Biochemist: A phenylalanine sits among methionines on a helical face of this target, a sterol-binding protein from Myxococcia. Here is its sequence: MSEVKSTFEQIQERFDAGADLGDLAAVYVFKLGDDAGDWTLRIADGKGSVEEGAAEDGTCTINVSAENFVNMVSKKANPQMLFMTGKLKVTGNMGQALKLQKVLG

The binder is a nanobody, numbered sequentially, and it starts as: QVKLQESGGGLVQPGGSLRLSCASSVPISRFFEMGWYRQAPGKQRELVAGILINGFTGYADSVKGRFTISRDDAKNTVFLQMNSLTTEDTAVYYCNAKLVGPYEEYDYWGQGTQVTVSS

Structural biologist: Every structure and binding outcome we discuss is computed, not measured.

Biochemist: The first trial puts valine in place of both the binder's Phe32 and Gly58. Phe32, in CDR1, rests on target Phe83, Met94, Ala97 and Leu98; Gly58, in CDR2, grazes target Met81 and Met84. Is predicted binding stronger or weaker?

Structural biologist: Far weaker, with no reliable pose. Valine may underfill the hydrophobic patch at 32, but the two mutations can't be separated.

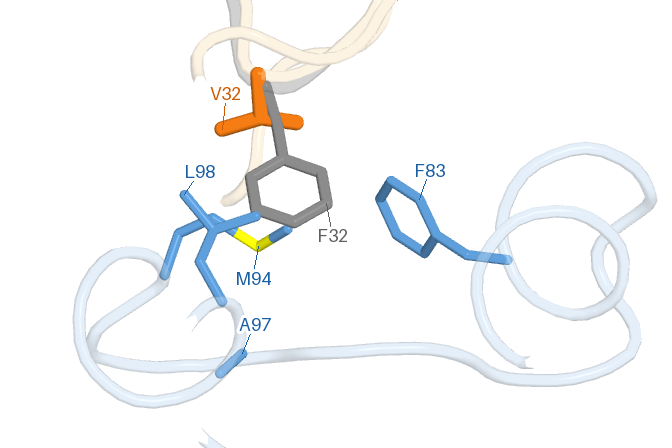
Valine in place of Phe32 near target Phe83, Met94, Ala97 and Leu98, with the old side chain gray, the new orange and the target blue. These views use one predicted model apiece and draw its polar contacts as dashes; the text follows the consensus of the predictions, so the two can differ.

Biochemist: Take isoleucine in place of Phe32 and serine in place of Leu52, a CDR2 residue against target Gln80, Phe83 and Met84. Does that hurt predicted binding?

Structural biologist: Yes, badly, and again the placement is uncertain. Small, polar serine probably leaves that greasy surface uncovered, though isoleucine could contribute.

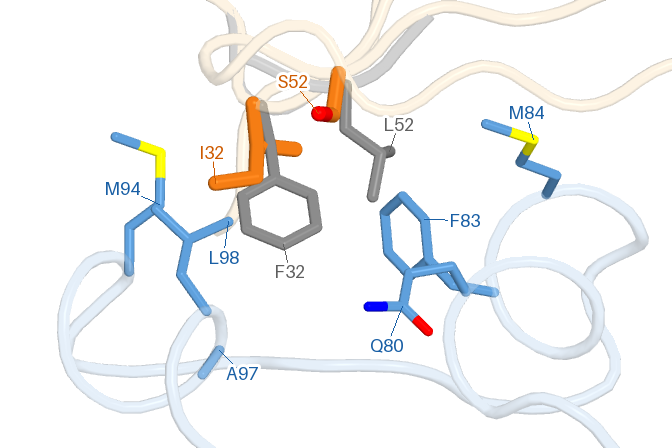
Isoleucine in place of Phe32 and serine in place of Leu52, laid onto the earlier pose near target Phe83, Met84 and Met94.

Biochemist: In CDR3, Lys98 lies against target Phe83 and Glu104 brushes target Thr91. Are histidine in place of Lys98 and tyrosine in place of Glu104 an improvement?

Structural biologist: No, a large predicted step backward. No dependable pose emerges to explain it, so we keep the starting design.

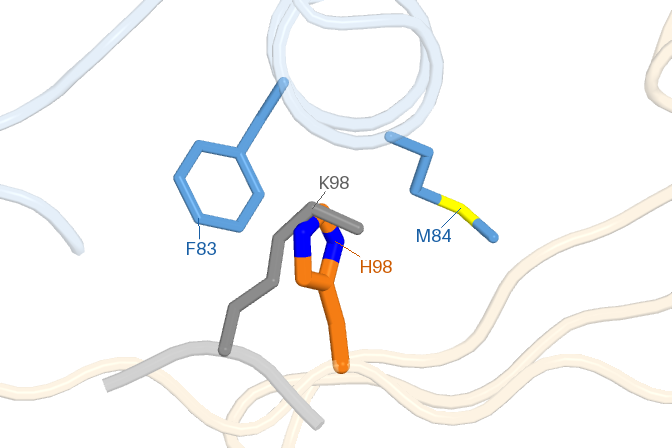
Histidine in place of binder Lys98, near target Phe83 and Met84.

Biochemist: Next is serine in place of Tyr103, which skims target Thr91, with glutamine in place of Glu105, which meets target Phe83 and Lys89 and hydrogen-bonds to the Val90 backbone. Stronger or weaker?

Structural biologist: Stronger, by prediction, and this becomes the working design. Both positions keep their contacts, and framework Leu47 gains target Thr85. Neutral glutamine may be easier to bury against a backbone than charged glutamate.

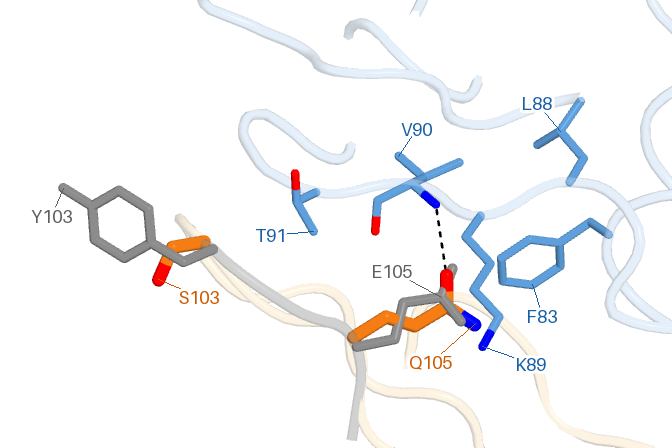
Glutamine in place of Glu105 and serine in place of Tyr103, near target Phe83, Lys89, Val90 and Thr91.

Biochemist: Binder Glu33 presses on target Phe83 and Met84, while Phe56 now only grazes target Gln80. Do valine in place of Glu33 and tyrosine in place of Phe56 hurt?

Structural biologist: No, they're predicted to help, and both carry forward. Val33 contacts Met84; Tyr56 lies on Gln80 and Met84 and hydrogen-bonds to target Asn78. Removing charge from a nonpolar surface and adding a bond at its rim could both contribute.

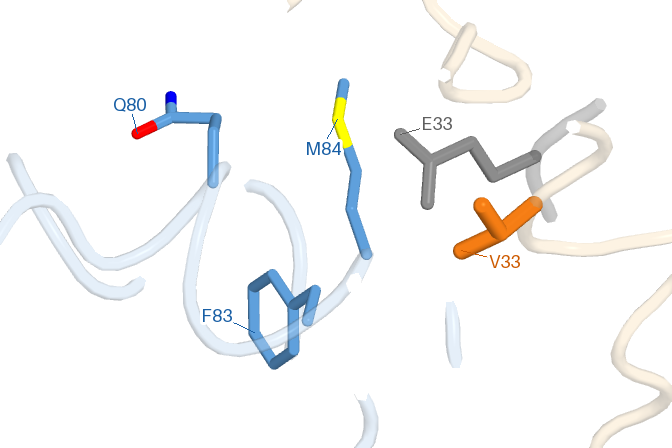
Valine in place of Glu33, near target Gln80, Phe83 and Met84.

Biochemist: Would tyrosine in place of Gly58, beside target Met81 and Met84, and threonine in place of Ser103, at the edge of target Thr91, improve on that?

Structural biologist: No, predicted binding falls sharply. Thr103 stays peripheral, while Tyr58 settles against both methionines. Its bulk may nudge the binder, since Phe32 loses a contact with target Val90.

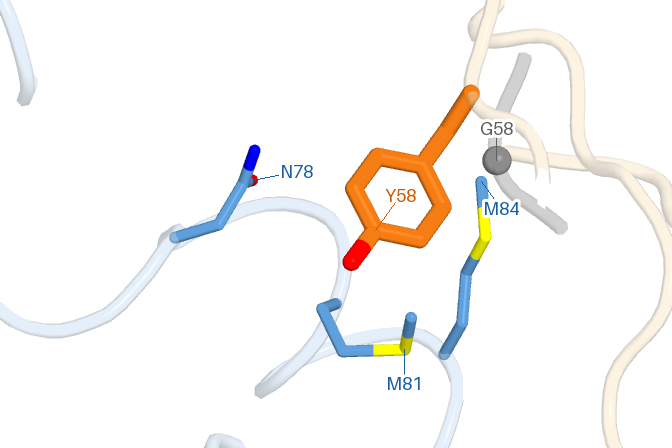
Tyrosine in place of Gly58, near target Asn78, Met81 and Met84.

Biochemist: Consider phenylalanine in place of Tyr56, the partner of target Asn78, and isoleucine in place of Val100, which covers target Val90, Thr91 and Met94. Stronger or weaker?

Structural biologist: Weaker, in the prediction. Phe56 retains only Gln80, and Ile100 loses Met94. The missing hydroxyl is a plausible cause, though not an isolated one.

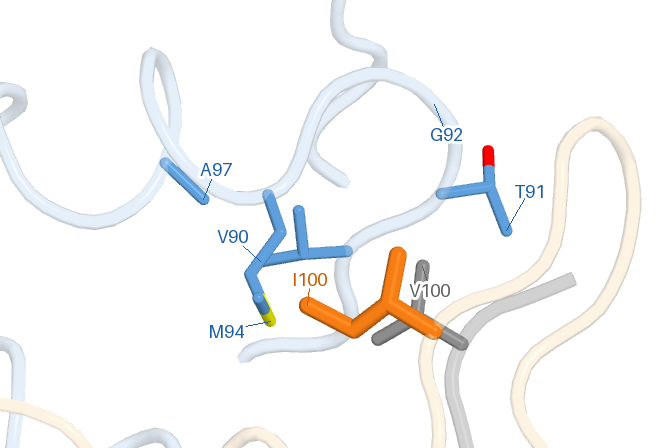
Isoleucine in place of Val100, near target Val90, Thr91 and Met94.

Biochemist: Phe32 now spans target Phe83, Val90, Met94, Ala97 and Leu98, and Tyr59 just reaches target Met81. Do tyrosine in place of Phe32 and proline in place of Tyr59 hurt?

Structural biologist: Yes, predicted binding suffers greatly. Tyr32 holds only Met94, and Pro59 has no lasting contact. The patch may reject a hydroxyl, and proline may distort the binder's strand.

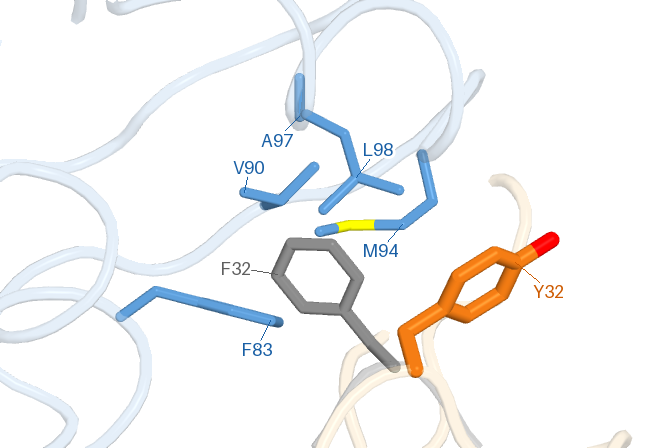
Tyrosine in place of Phe32, near target Phe83, Met94 and Leu98.

Biochemist: Is it an improvement to put arginine in place of Tyr56, bonded to target Asn78, and valine in place of Gly58, beside the target methionines?

Structural biologist: No, it's predicted to be on par, so the working design stands. Arg56 keeps Gln80 and hydrogen-bonds to target Gln101, perhaps replacing the lost bond. Val58 fits against Met81 and Met84, so that position seems to have some room.

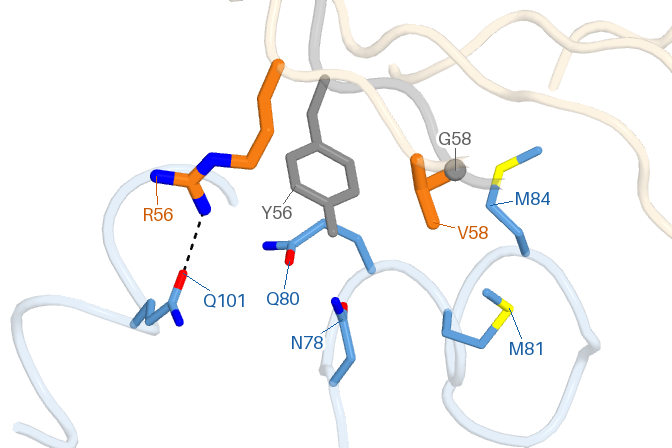
Arginine in place of Tyr56 and valine in place of Gly58, near target Gln80, Met81, Met84 and Gln101.

Biochemist: What about glutamate alone in place of Gln105, which touches target Lys89 and bonds to the Val90 backbone? Stronger or weaker?

Structural biologist: Much weaker, as modelled. The bond and the Lys89 contact persist and target Phe83 is added, so contacts don't explain it. This single mutation does show that glutamine matters, perhaps because partly burying a charge is costly, even near lysine.

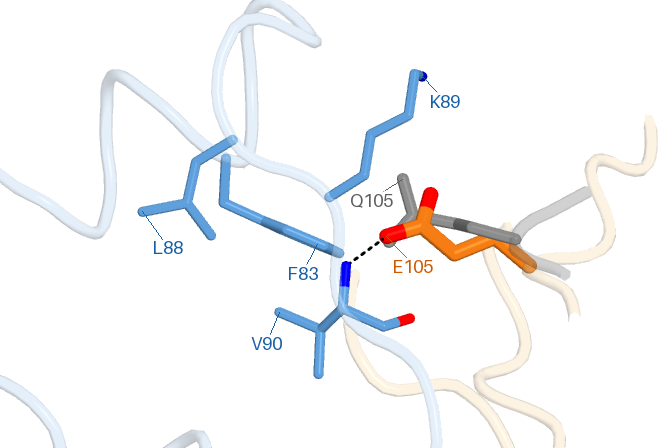
Glutamate in place of Gln105, near target Phe83, Lys89 and Val90.

Biochemist: Tyr56 links to target Asn78, and binder Gly101 pairs backbone to backbone with target Gly92. Do histidine in place of Tyr56 and lysine in place of Gly101 hurt?

Structural biologist: Yes, the predicted loss is large. His56 bonds to target Gln80 but gives up Asn78 and the packing. Lys101 keeps the backbone bond, though it may strain a loop suited to glycine.

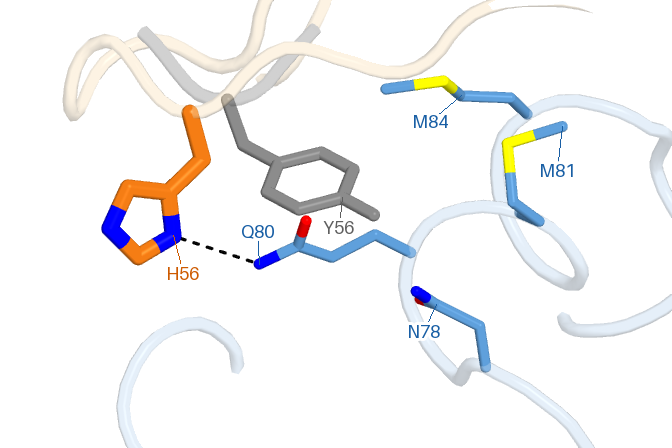
Histidine in place of Tyr56, near target Asn78, Gln80 and Met84.

Biochemist: Leu52 now touches target Gln80 and Met84. Is phenylalanine in place of Leu52 an improvement?

Structural biologist: Yes, a predicted improvement, and it joins the working design. Phe52 keeps both contacts and reaches target Phe83, as do binder Lys98 and Gln105. The larger ring probably fills this hydrophobic surface better.

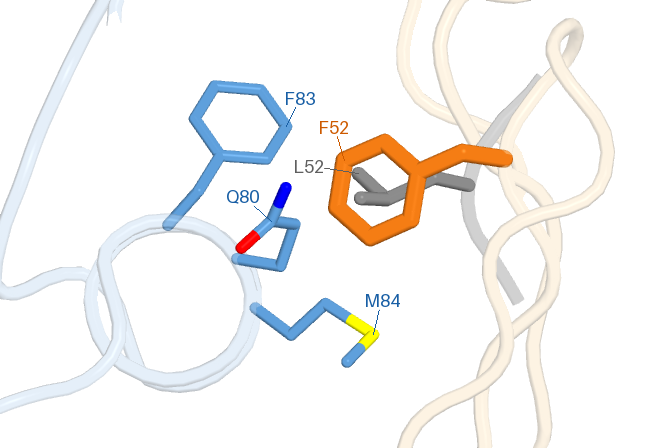
Phenylalanine in place of Leu52, near target Gln80, Phe83 and Met84.

Biochemist: Now take isoleucine in place of Phe32, on target Phe83, Met94, Ala97 and Leu98, with phenylalanine in place of Tyr59, grazing target Met81. Stronger or weaker?

Structural biologist: Predicted stronger, so both stay. Ile32 keeps all but Ala97, and Phe59 remains marginal; the contacts don't explain the gain. Isoleucine's earlier poor showing may therefore reflect the serine that accompanied it.

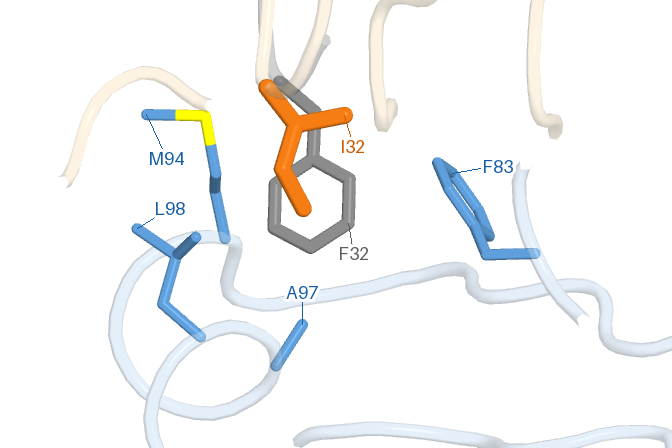
Isoleucine in place of Phe32, near target Phe83, Met94, Ala97 and Leu98.

Biochemist: In CDR2, Gly50 skims target Met84 and Phe59 skims target Met81. Does valine in place of each hurt?

Structural biologist: Yes, predicted binding drops steeply. Val50 presses on Met84, Val59 loses steady contact, and binder Leu47 leaves target Thr85. Valine may crowd space that glycine leaves for the methionine.

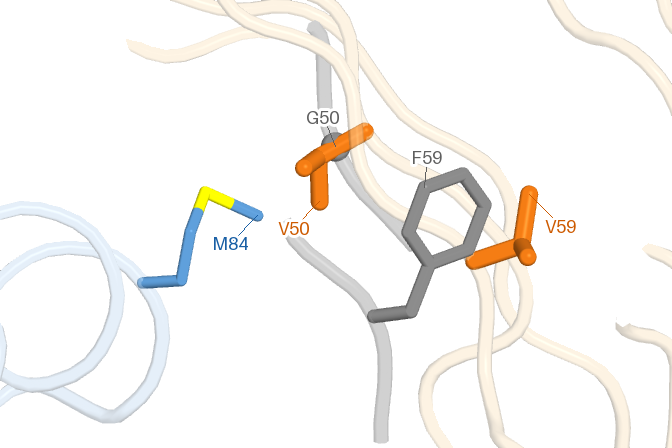
Valine in place of Gly50 and of Phe59, with target Met84.

Biochemist: Ile32 covers target Phe83, Met94 and Leu98; Val100 covers target Val90, Thr91 and Met94. Are histidine in place of Ile32 and threonine in place of Val100 an improvement?

Structural biologist: No, a big step backward in the prediction. His32 keeps only Met94, while Thr100 retains valine's contacts. Both bring polar atoms to a largely nonpolar surface, which probably costs.

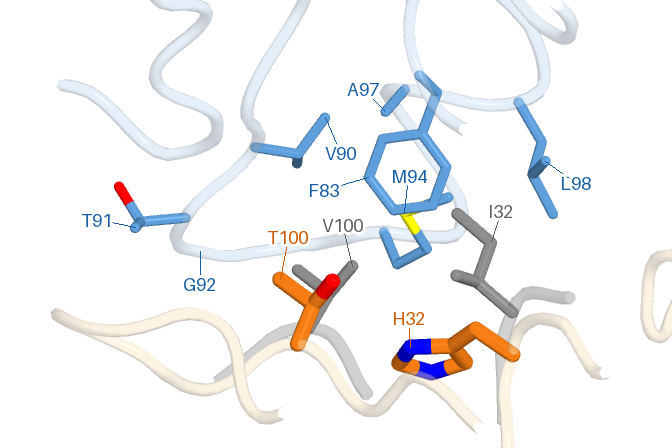
Threonine in place of Val100 and histidine in place of Ile32, near target Phe83, Val90, Thr91 and Met94.

Biochemist: Try leucine in place of Phe52, on target Gln80, Phe83 and Met84, and leucine in place of Ser103, brushing target Thr91. Stronger or weaker?

Structural biologist: Far weaker, as computed. Leu52 loses Phe83, and Leu103 gains nothing. That fits the ring's earlier benefit, though Leu103 may share the blame.

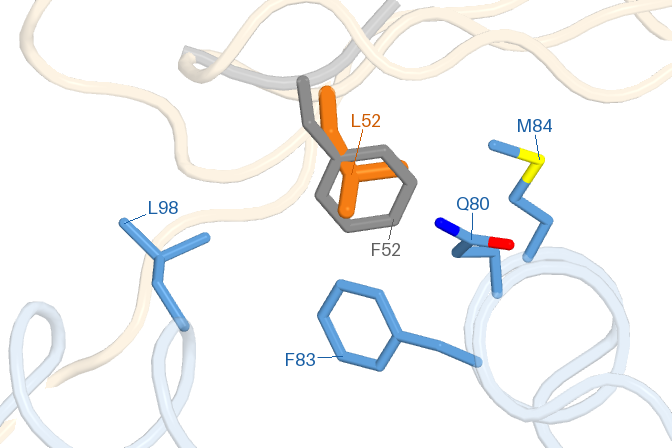
Leucine in place of Phe52, near target Gln80, Phe83 and Met84.

Biochemist: Which design comes out best, and what does this target want?

Structural biologist: The one with Ile32, Val33, Phe52, Tyr56, Phe59, Ser103 and Gln105, predicted to bind far better than the start: QVKLQESGGGLVQPGGSLRLSCASSVPISRFIVMGWYRQAPGKQRELVAGIFINGYTGFADSVKGRFTISRDDAKNTVFLQMNSLTTEDTAVYYCNAKLVGPSEQYDYWGQGTQVTVSS

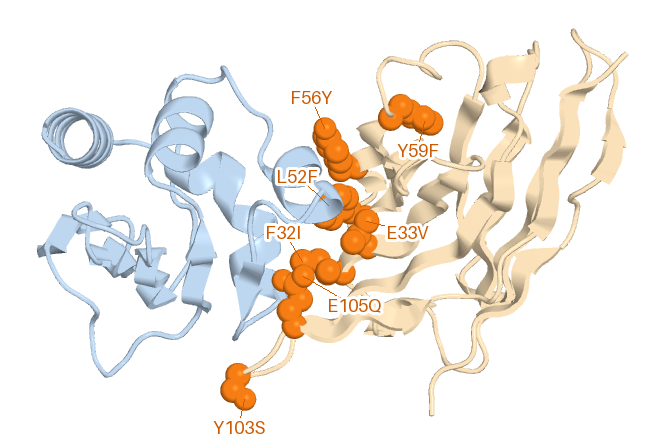
The final complex, with the target pale blue, the binder pale orange and side chains that differ from the start as orange spheres.

The predictions favor nonpolar cover for target Phe83, Met84, Met94 and Leu98: isoleucine or phenylalanine at binder position 32, phenylalanine at 52, and valine at 33 and 100. Around that core they favor hydrogen bonds, from tyrosine or perhaps arginine at 56, and from Tyr37, Gly101 and neutral Gln105 to the target's backbone. They clearly disfavor glutamate at 105. On the less certain evidence of paired mutations, they also argue against polar side chains at 32, 52 or 100, a large ring at 58, and replacing Gly50 or the binder's Lys98.